User: The target is a bacterial non-heme iron oxygenase ferredoxin subunit: MARFVKVADVGEVPPGTVKLVFVEGFPVALYNVEGQVYATDDTCTHDEASMSEGKLTGPVIKCYLHGAEYDVRTGKVLRMPAVAPLNTHAVKVEGKEIWVSLDGQGQGGGSL

The starting nanobody, numbered sequentially like the target, is: EVQLVESGGGLVQAGGSLRLSCVASGITVSLRNMAWYRQPPGNERDWVATIVNKVGYYADSVKGRFTVSRDNAKNTLYLQMNSLEPEDTATYYCWDFNTKIWGQGTLVTVSS

A model of the two together, with the target as the first chain:
Amino acid sequence: MARFVKVADVGEVPPGTVKLVFVEGFPVALYNVEGQVYATDDTCTHDEASMSEGKLTGPVIKCYLHGAEYDVRTGKVLRMPAVAPLNTHAVKVEGKEIWVSLDGQGQGGGSL
Amino acid sequence: EVQLVESGGGLVQAGGSLRLSCVASGITVSLRNMAWYRQPPGNERDWVATIVNKVGYYADSVKGRFTVSRDNAKNTLYLQMNSLEPEDTATYYCWDFNTKIWGQGTLVTVSS
Repeated sequence: MARFVKVADVGEVPPGTVKLVFVEGFPVALYNVEGQVYATDDTCTHDEASMSEGKLTGPVIKCYLHGAEYDVRTGKVLRMPAVAPLNTHAVKVEGKEIWVSLDGQGQGGGSL
Repeated sequence: EVQLVESGGGLVQAGGSLRLSCVASGITVSLRNMAWYRQPPGNERDWVATIVNKVGYYADSVKGRFTVSRDNAKNTLYLQMNSLEPEDTATYYCWDFNTKIWGQGTLVTVSS
């Protein structure tokens, strides 16, 4: 069973926003896409820039440095220059708390 | 070859300050999410601080006392430790999230 760590309250991640959080020091980006929360590594696979400083439009996060785009739900590359996908992480929402596990790939699990 | 070499540890009285250095080779410090971890005697490694872009993030136990920073010209990550307490006694390691290599660490001993 994956080990989950509380990273935020649901009110800290309004719809359409990205929030940087930490799982035992590991930087993770949280994305609220229409009430579903997803998580990826915060490090862009192309230039290692922070994904949480990028622009989220629907399920698409755009890296601020060179404009790579990814689907936050799957980590899939949508636009060059990135070629490697973002690692995704399991998310669960319990009550008003958001929990993340780094122990496996996951899809957003919590409706807000 | 990637190497991370920590230094600057030593014996210090409670209330004192130390500045740790982590000199990197084989990677460019300024472009990476990097961290400091510490291992108290007889315990597991604990997270201390992570730097994302130019902003430092800290474990609660060190917040307000420690500052992580980097000097791009010297390819070096720093940890400034102020108001040291005996529970800060540990071997301190720097960490790059893209590599799995720990250095030898640098020992900090804080006496009463």

Expert: Every structure and binding outcome here is a computed prediction, not a measurement.

User: Is the T50L+V52D variant a stronger or weaker binder than the start, our first baseline?

Expert: Weaker, by prediction. In CDR2, Thr50 packs against the target's Phe22 and hydrogen-bonds to its Gly25 backbone, while Val52 touches its Leu20, Phe22 and Pro27. The variant has no reliable pose, perhaps because leucine lacks the hydroxyl and aspartate brings charge to a hydrophobic patch.

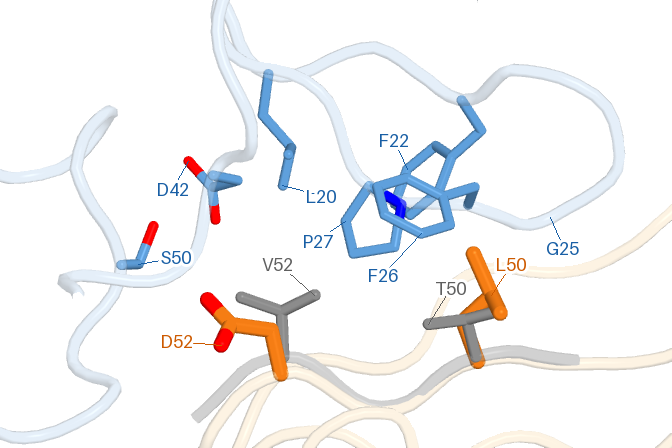
T50L+V52D overlaid on the earlier pose near target Phe22 and Pro27, with old side chains gray, new ones orange and target residues blue. Each close-up shows one of several predicted models, with close polar atoms joined by dashes; a bond that most other predictions lack is treated as absent in the text.

User: True or false: V52A+Y57W would boost affinity.

Expert: False; predicted affinity falls. CDR2's Val52 and Tyr57 both cover the target's Leu20 and Phe22. Alanine may leave a gap, or tryptophan may crowd the patch, but the placement is too uncertain to tell.

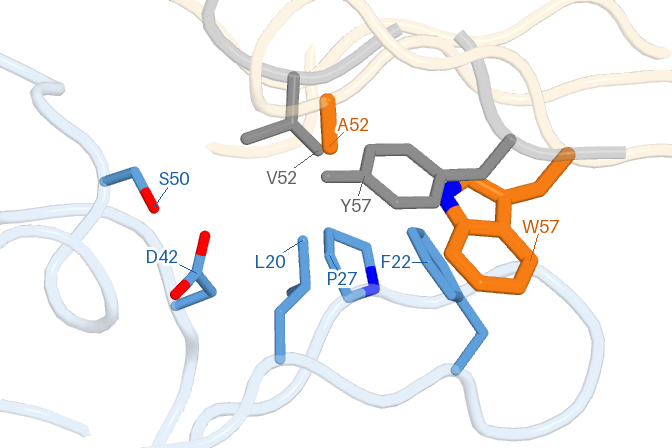
V52A+Y57W near target Leu20, Phe22 and Pro27.

User: Claim: V52L+Y57L makes a better binder. Agree or disagree?

Expert: Disagree; it is modelled to bind worse, without a dependable pose. Both replacements are hydrophobic, so that same patch may need a particular shape as well.

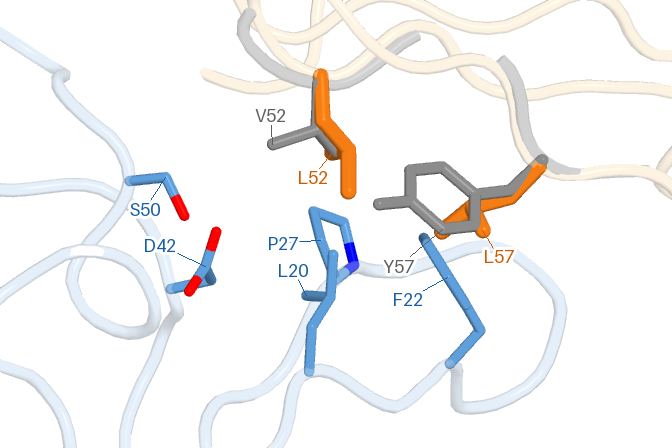
V52L+Y57L overlaid on the earlier pose near target Leu20 and Phe22.

User: Is N53P+V55L likely to reinforce the interaction?

Expert: No, it is expected to undermine it, leaving the pose unresolved. In CDR2, Asn53 hydrogen-bonds to the target's Glu53, while Val55 makes no lasting contact. Proline cannot donate that bond and may distort the loop.

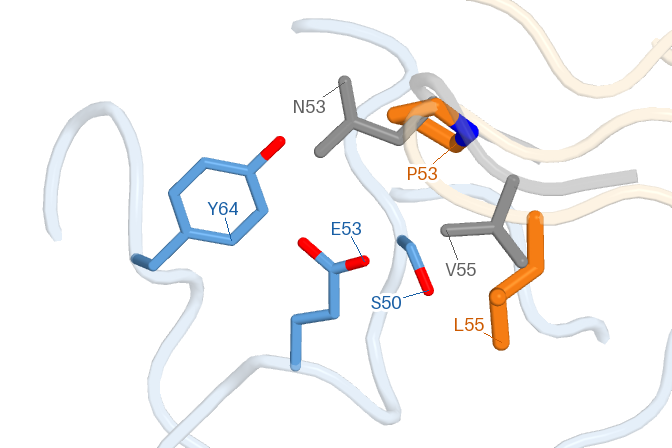
N53P+V55L near target Glu53 and Tyr64.

User: Does R32L+T50L disrupt association?

Expert: Yes, in the prediction, which finds no convincing pose. CDR1's Arg32 forms a salt bridge with the target's Glu48. Leucines can supply neither that bridge nor the binder's Thr50 hydrogen bond.

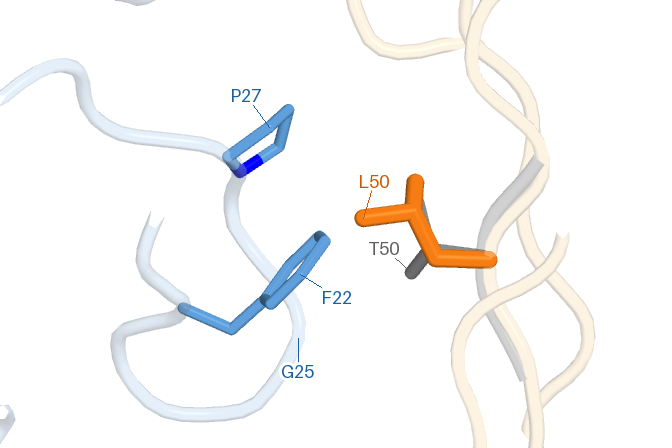
T50L overlaid on the earlier pose near target Phe22 and Gly25.

User: Is binding gained or reduced with R32K+T50L?

Expert: Reduced, as computed, and the placement is again uncertain. Lysine preserves the positive charge that suits the target's Glu48, so suspicion falls on T50L, though it is not tested alone.

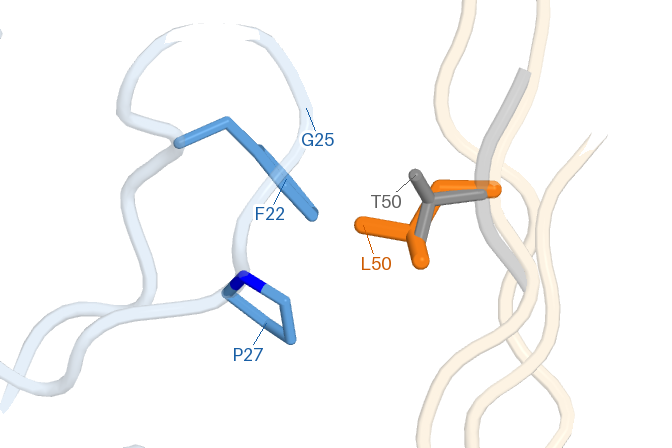
T50L superimposed on the earlier pose beside target Gly25 and Pro27.

User: Would N33Y+T50A bind more strongly or more weakly than the baseline?

Expert: More weakly, by prediction, with no trustworthy pose. CDR1's Asn33 rests against the target's Pro27 and hydrogen-bonds to its Thr43. Tyrosine may be too bulky there, and alanine removes the binder's Thr50 hydroxyl.

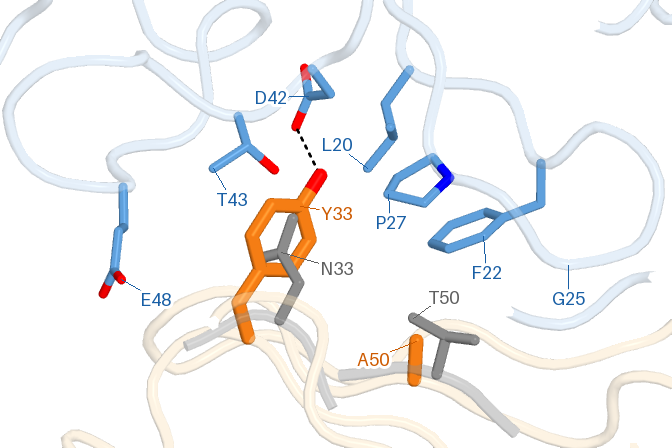
N33Y+T50A near target Gly25, Pro27 and Thr43.

User: True or false: L31Q+N53L would raise affinity.

Expert: False; computed affinity drops. CDR1's Leu31 only grazes the target's Asp47 and Glu48, while leucine at 53 cannot hydrogen-bond to its Glu53. Without a credible pose, the cause stays open.

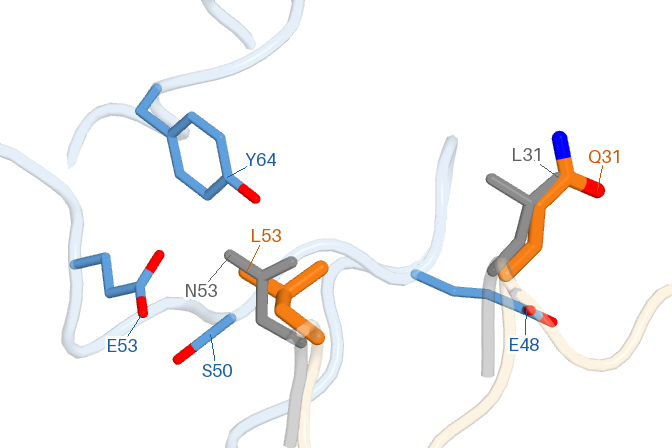
L31Q+N53L overlaid on the earlier pose near target Glu48 and Glu53.

User: Claim: N33D+F97L+N98D improves on the baseline. Do you agree?

Expert: No; predicted binding is worse and the pose unsettled. In CDR3, Phe97 lies against the target's Gly25, Phe26 and Pro27, and Asn98 hydrogen-bonds to its Glu48. Two new aspartates plausibly repel this acidic surface, obscuring leucine's effect.

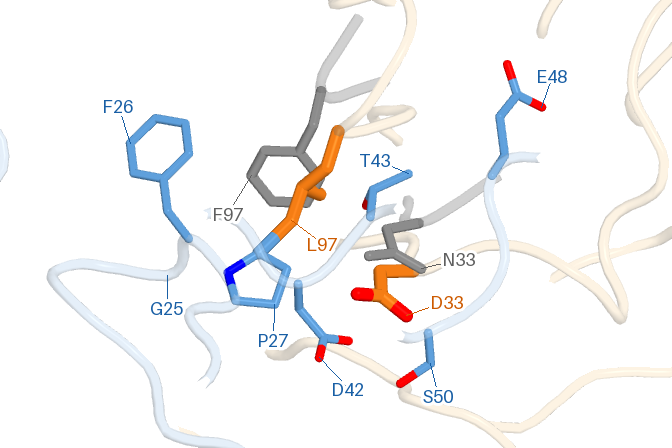
N33D and F97L near target Phe26, Asp42 and Glu48.

User: Is the interaction likely to be reinforced by R32K+N98K?

Expert: Yes, it is predicted to be reinforced, making this the baseline. Lys98 forms a salt bridge with the target's Glu48, while Lys32 exchanges arginine's bridge for a backbone hydrogen bond. The binder's Asn33 also bonds to Glu48, though Asn53 loses its hydrogen bond and some packing shifts. Extra positive charge probably suits this acidic loop.

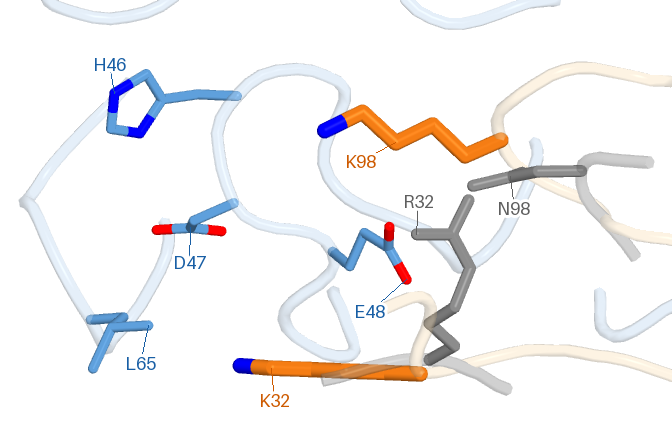
R32K+N98K near target Asp47 and Glu48.

User: Does L31R+Y57H+F97V disrupt association?

Expert: No, modelled association is greatly promoted, and all three carry forward. Like their predecessors, His57 touches the target's Phe22 and Val97 its Phe26 and Pro27; Arg31 merely brushes its Glu48, Tyr64 and Leu65. The binder's Lys32 now forms a salt bridge with Glu48, and framework Trp47 reaches Phe22. These modest changes do not fully explain the gain.

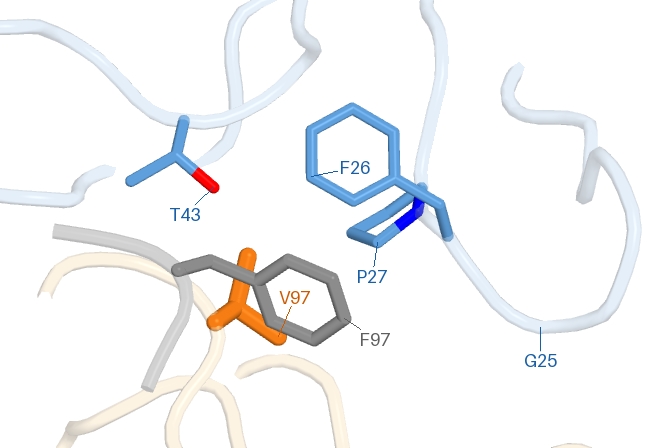
F97V near target Phe26 and Pro27.

User: Is binding gained or reduced with R31H+K100F?

Expert: Sharply reduced, in the prediction. His31 and CDR3's Phe100 pack against the target's Leu65 and Phe26 respectively, which the old side chains only skim. Added contact cannot explain the drop; losing two positive charges against an acidic target might.

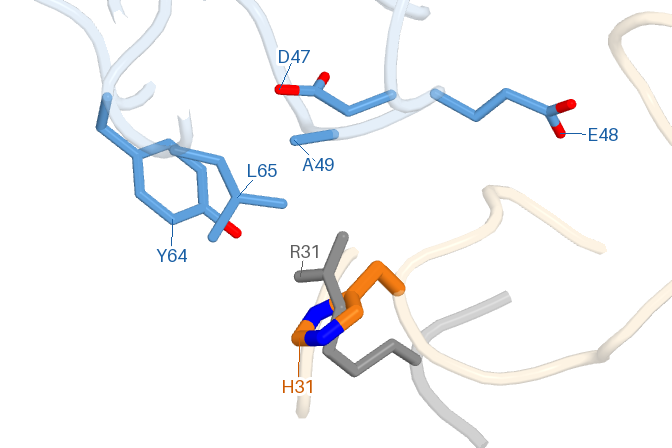
R31H near target Glu48, Tyr64 and Leu65.

User: Is T50I+V52H+N53D stronger or weaker than the baseline?

Expert: Far weaker, as modelled. Ile50 still touches the target's Phe22 but loses the bond to its Gly25. His52 keeps valine's packing and hydrogen-bonds to the target's Asp42, while Asp53 sits near its like-charged Glu53. Repulsion and the lost bond may both contribute.

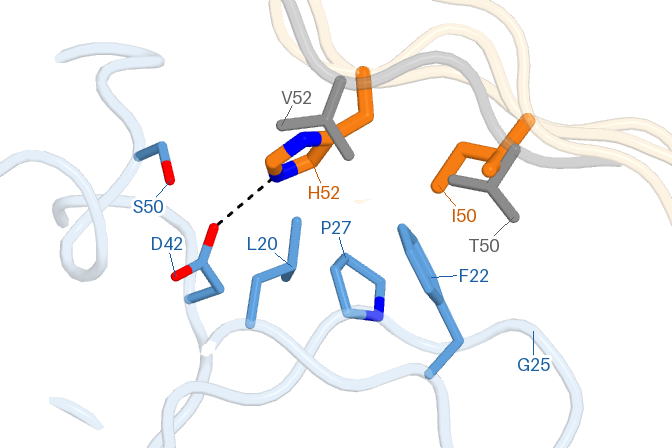
T50I and V52H near target Phe22, Gly25 and Asp42.

User: True or false: T50S+K100R would increase affinity.

Expert: False; expected affinity declines and the pose changes. The binder's Ser50 bonds to the target's Glu24 backbone instead of Gly25 and leaves Phe22. Arg100 moves from the edge of the target's Phe26 to bond with its Thr88, His89, Leu102 and Gly104, apparently without compensating.

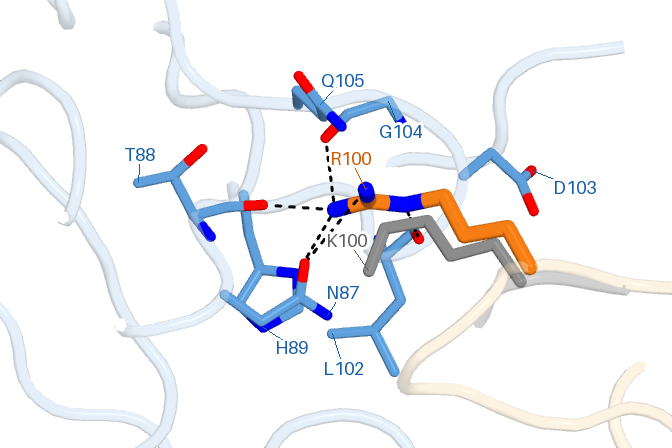
K100R near target Thr88, His89 and Gly104, with the old binder overlaid on the new pose.

User: Claim: N33H+K98Y binds better. Agree or disagree?

Expert: Agree; it is predicted to bind better and becomes the baseline. His33 trades the hydrogen bond to the target's Thr43 for one to Asp42, and packs against its Pro27 and Ser50. Tyr98 retains lysine's contact with the target's Glu48, adds Thr43 and bonds to the Thr45 backbone. Polar rings may help by combining packing with hydrogen bonding.

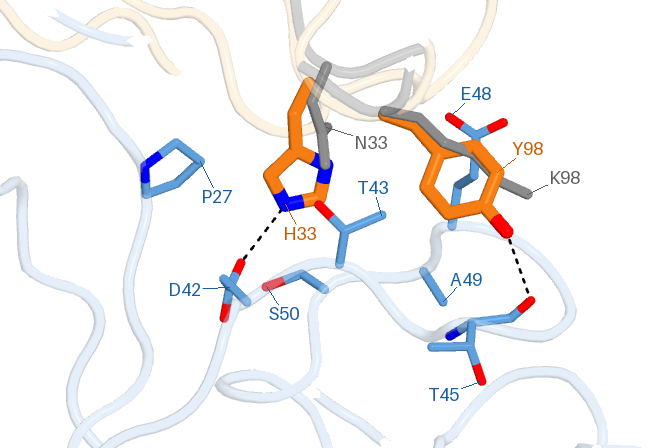
N33H+K98Y near target Asp42, Thr45 and Glu48.

User: Would V97F+Y98R reinforce the interaction?

Expert: No, the model has it weakened, so the baseline stays. Phe97 adds contact with the target's Gly25. Arg98 keeps the bond to its Thr45 and gains a salt bridge with Glu48, but loses Thr43. Fit may matter more than charge here, though either replacement could be responsible.

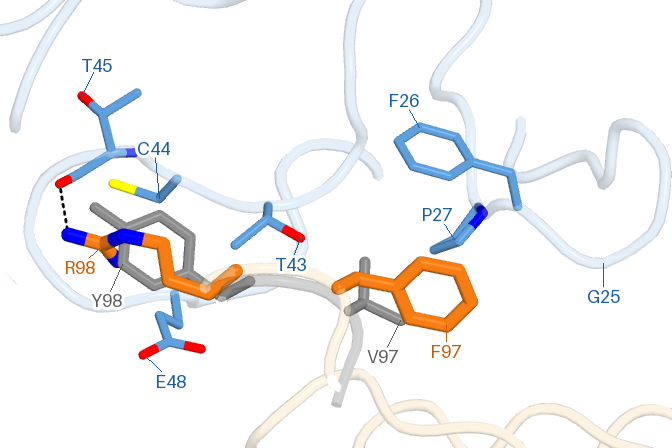
V97F+Y98R near target Phe26, Thr43 and Glu48.

User: Does R31Y+T50S disrupt association?

Expert: Yes, severely, by prediction. Tyr31 loses arginine's charge and light contacts. The binder's Ser50 again abandons the target's Phe22 and bonds to its Glu24 backbone in an altered pose. Both serine variants shift, suggesting that threonine's methyl group helps hold the orientation.

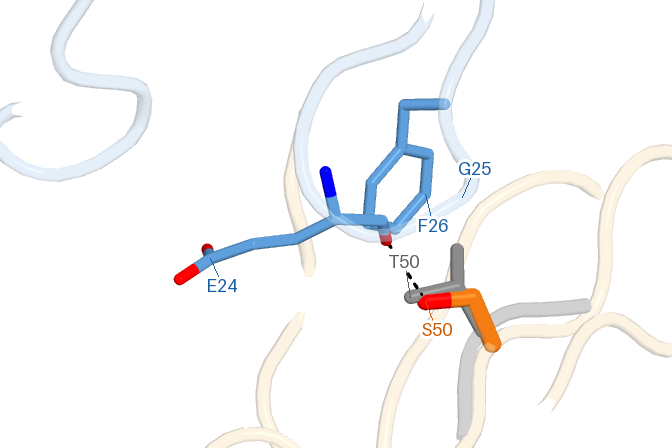
T50S near target Glu24, Gly25 and Phe26, with the old binder overlaid on the new pose.

User: Which design is best overall, and what does this target want?

Expert: The best is L31R+R32K+N33H+Y57H+F97V+N98Y, predicted to bind far better than the start, with a confidently modelled interface: EVQLVESGGGLVQAGGSLRLSCVASGITVSRKHMAWYRQPPGNERDWVATIVNKVGHYADSVKGRFTVSRDNAKNTLYLQMNSLEPEDTATYYCWDVYTKIWGQGTLVTVSS

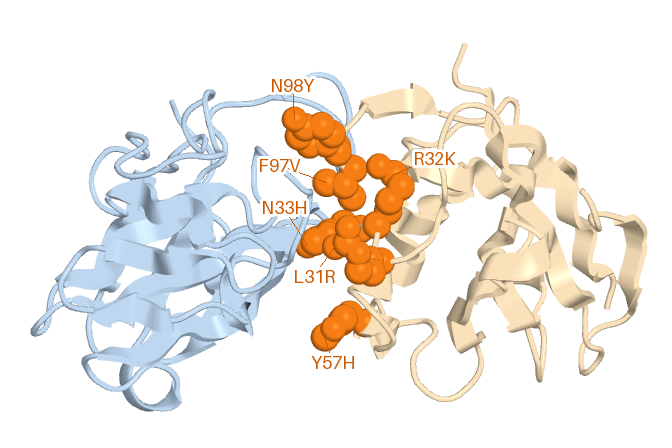
The final complex, with target pale blue, binder pale orange and side chains differing from the start as orange spheres.

Since replacements come in groups, individual preferences are inferences. On the target's hydrophobic strands, the predictions favor the binder's Thr50, Val52 and His57 around Phe22, with Thr50 also bonding to the Gly25 backbone, and compact Val97 against Phe26 and Pro27. Framework Tyr37 and Trp47 hold the target's Glu24 turn.

Along the target's acidic loop, they favor positive Lys32 at Glu48 with Arg31 nearby, and polar rings, His33 and Tyr98, bonding to Asp42 and the Thr45 backbone. Neutral Asn53 suits the target's Glu53.

They disfavor adding aspartates, removing Arg31, and replacing Thr50 or Val52. Extra contacts alone do not ensure better predicted binding.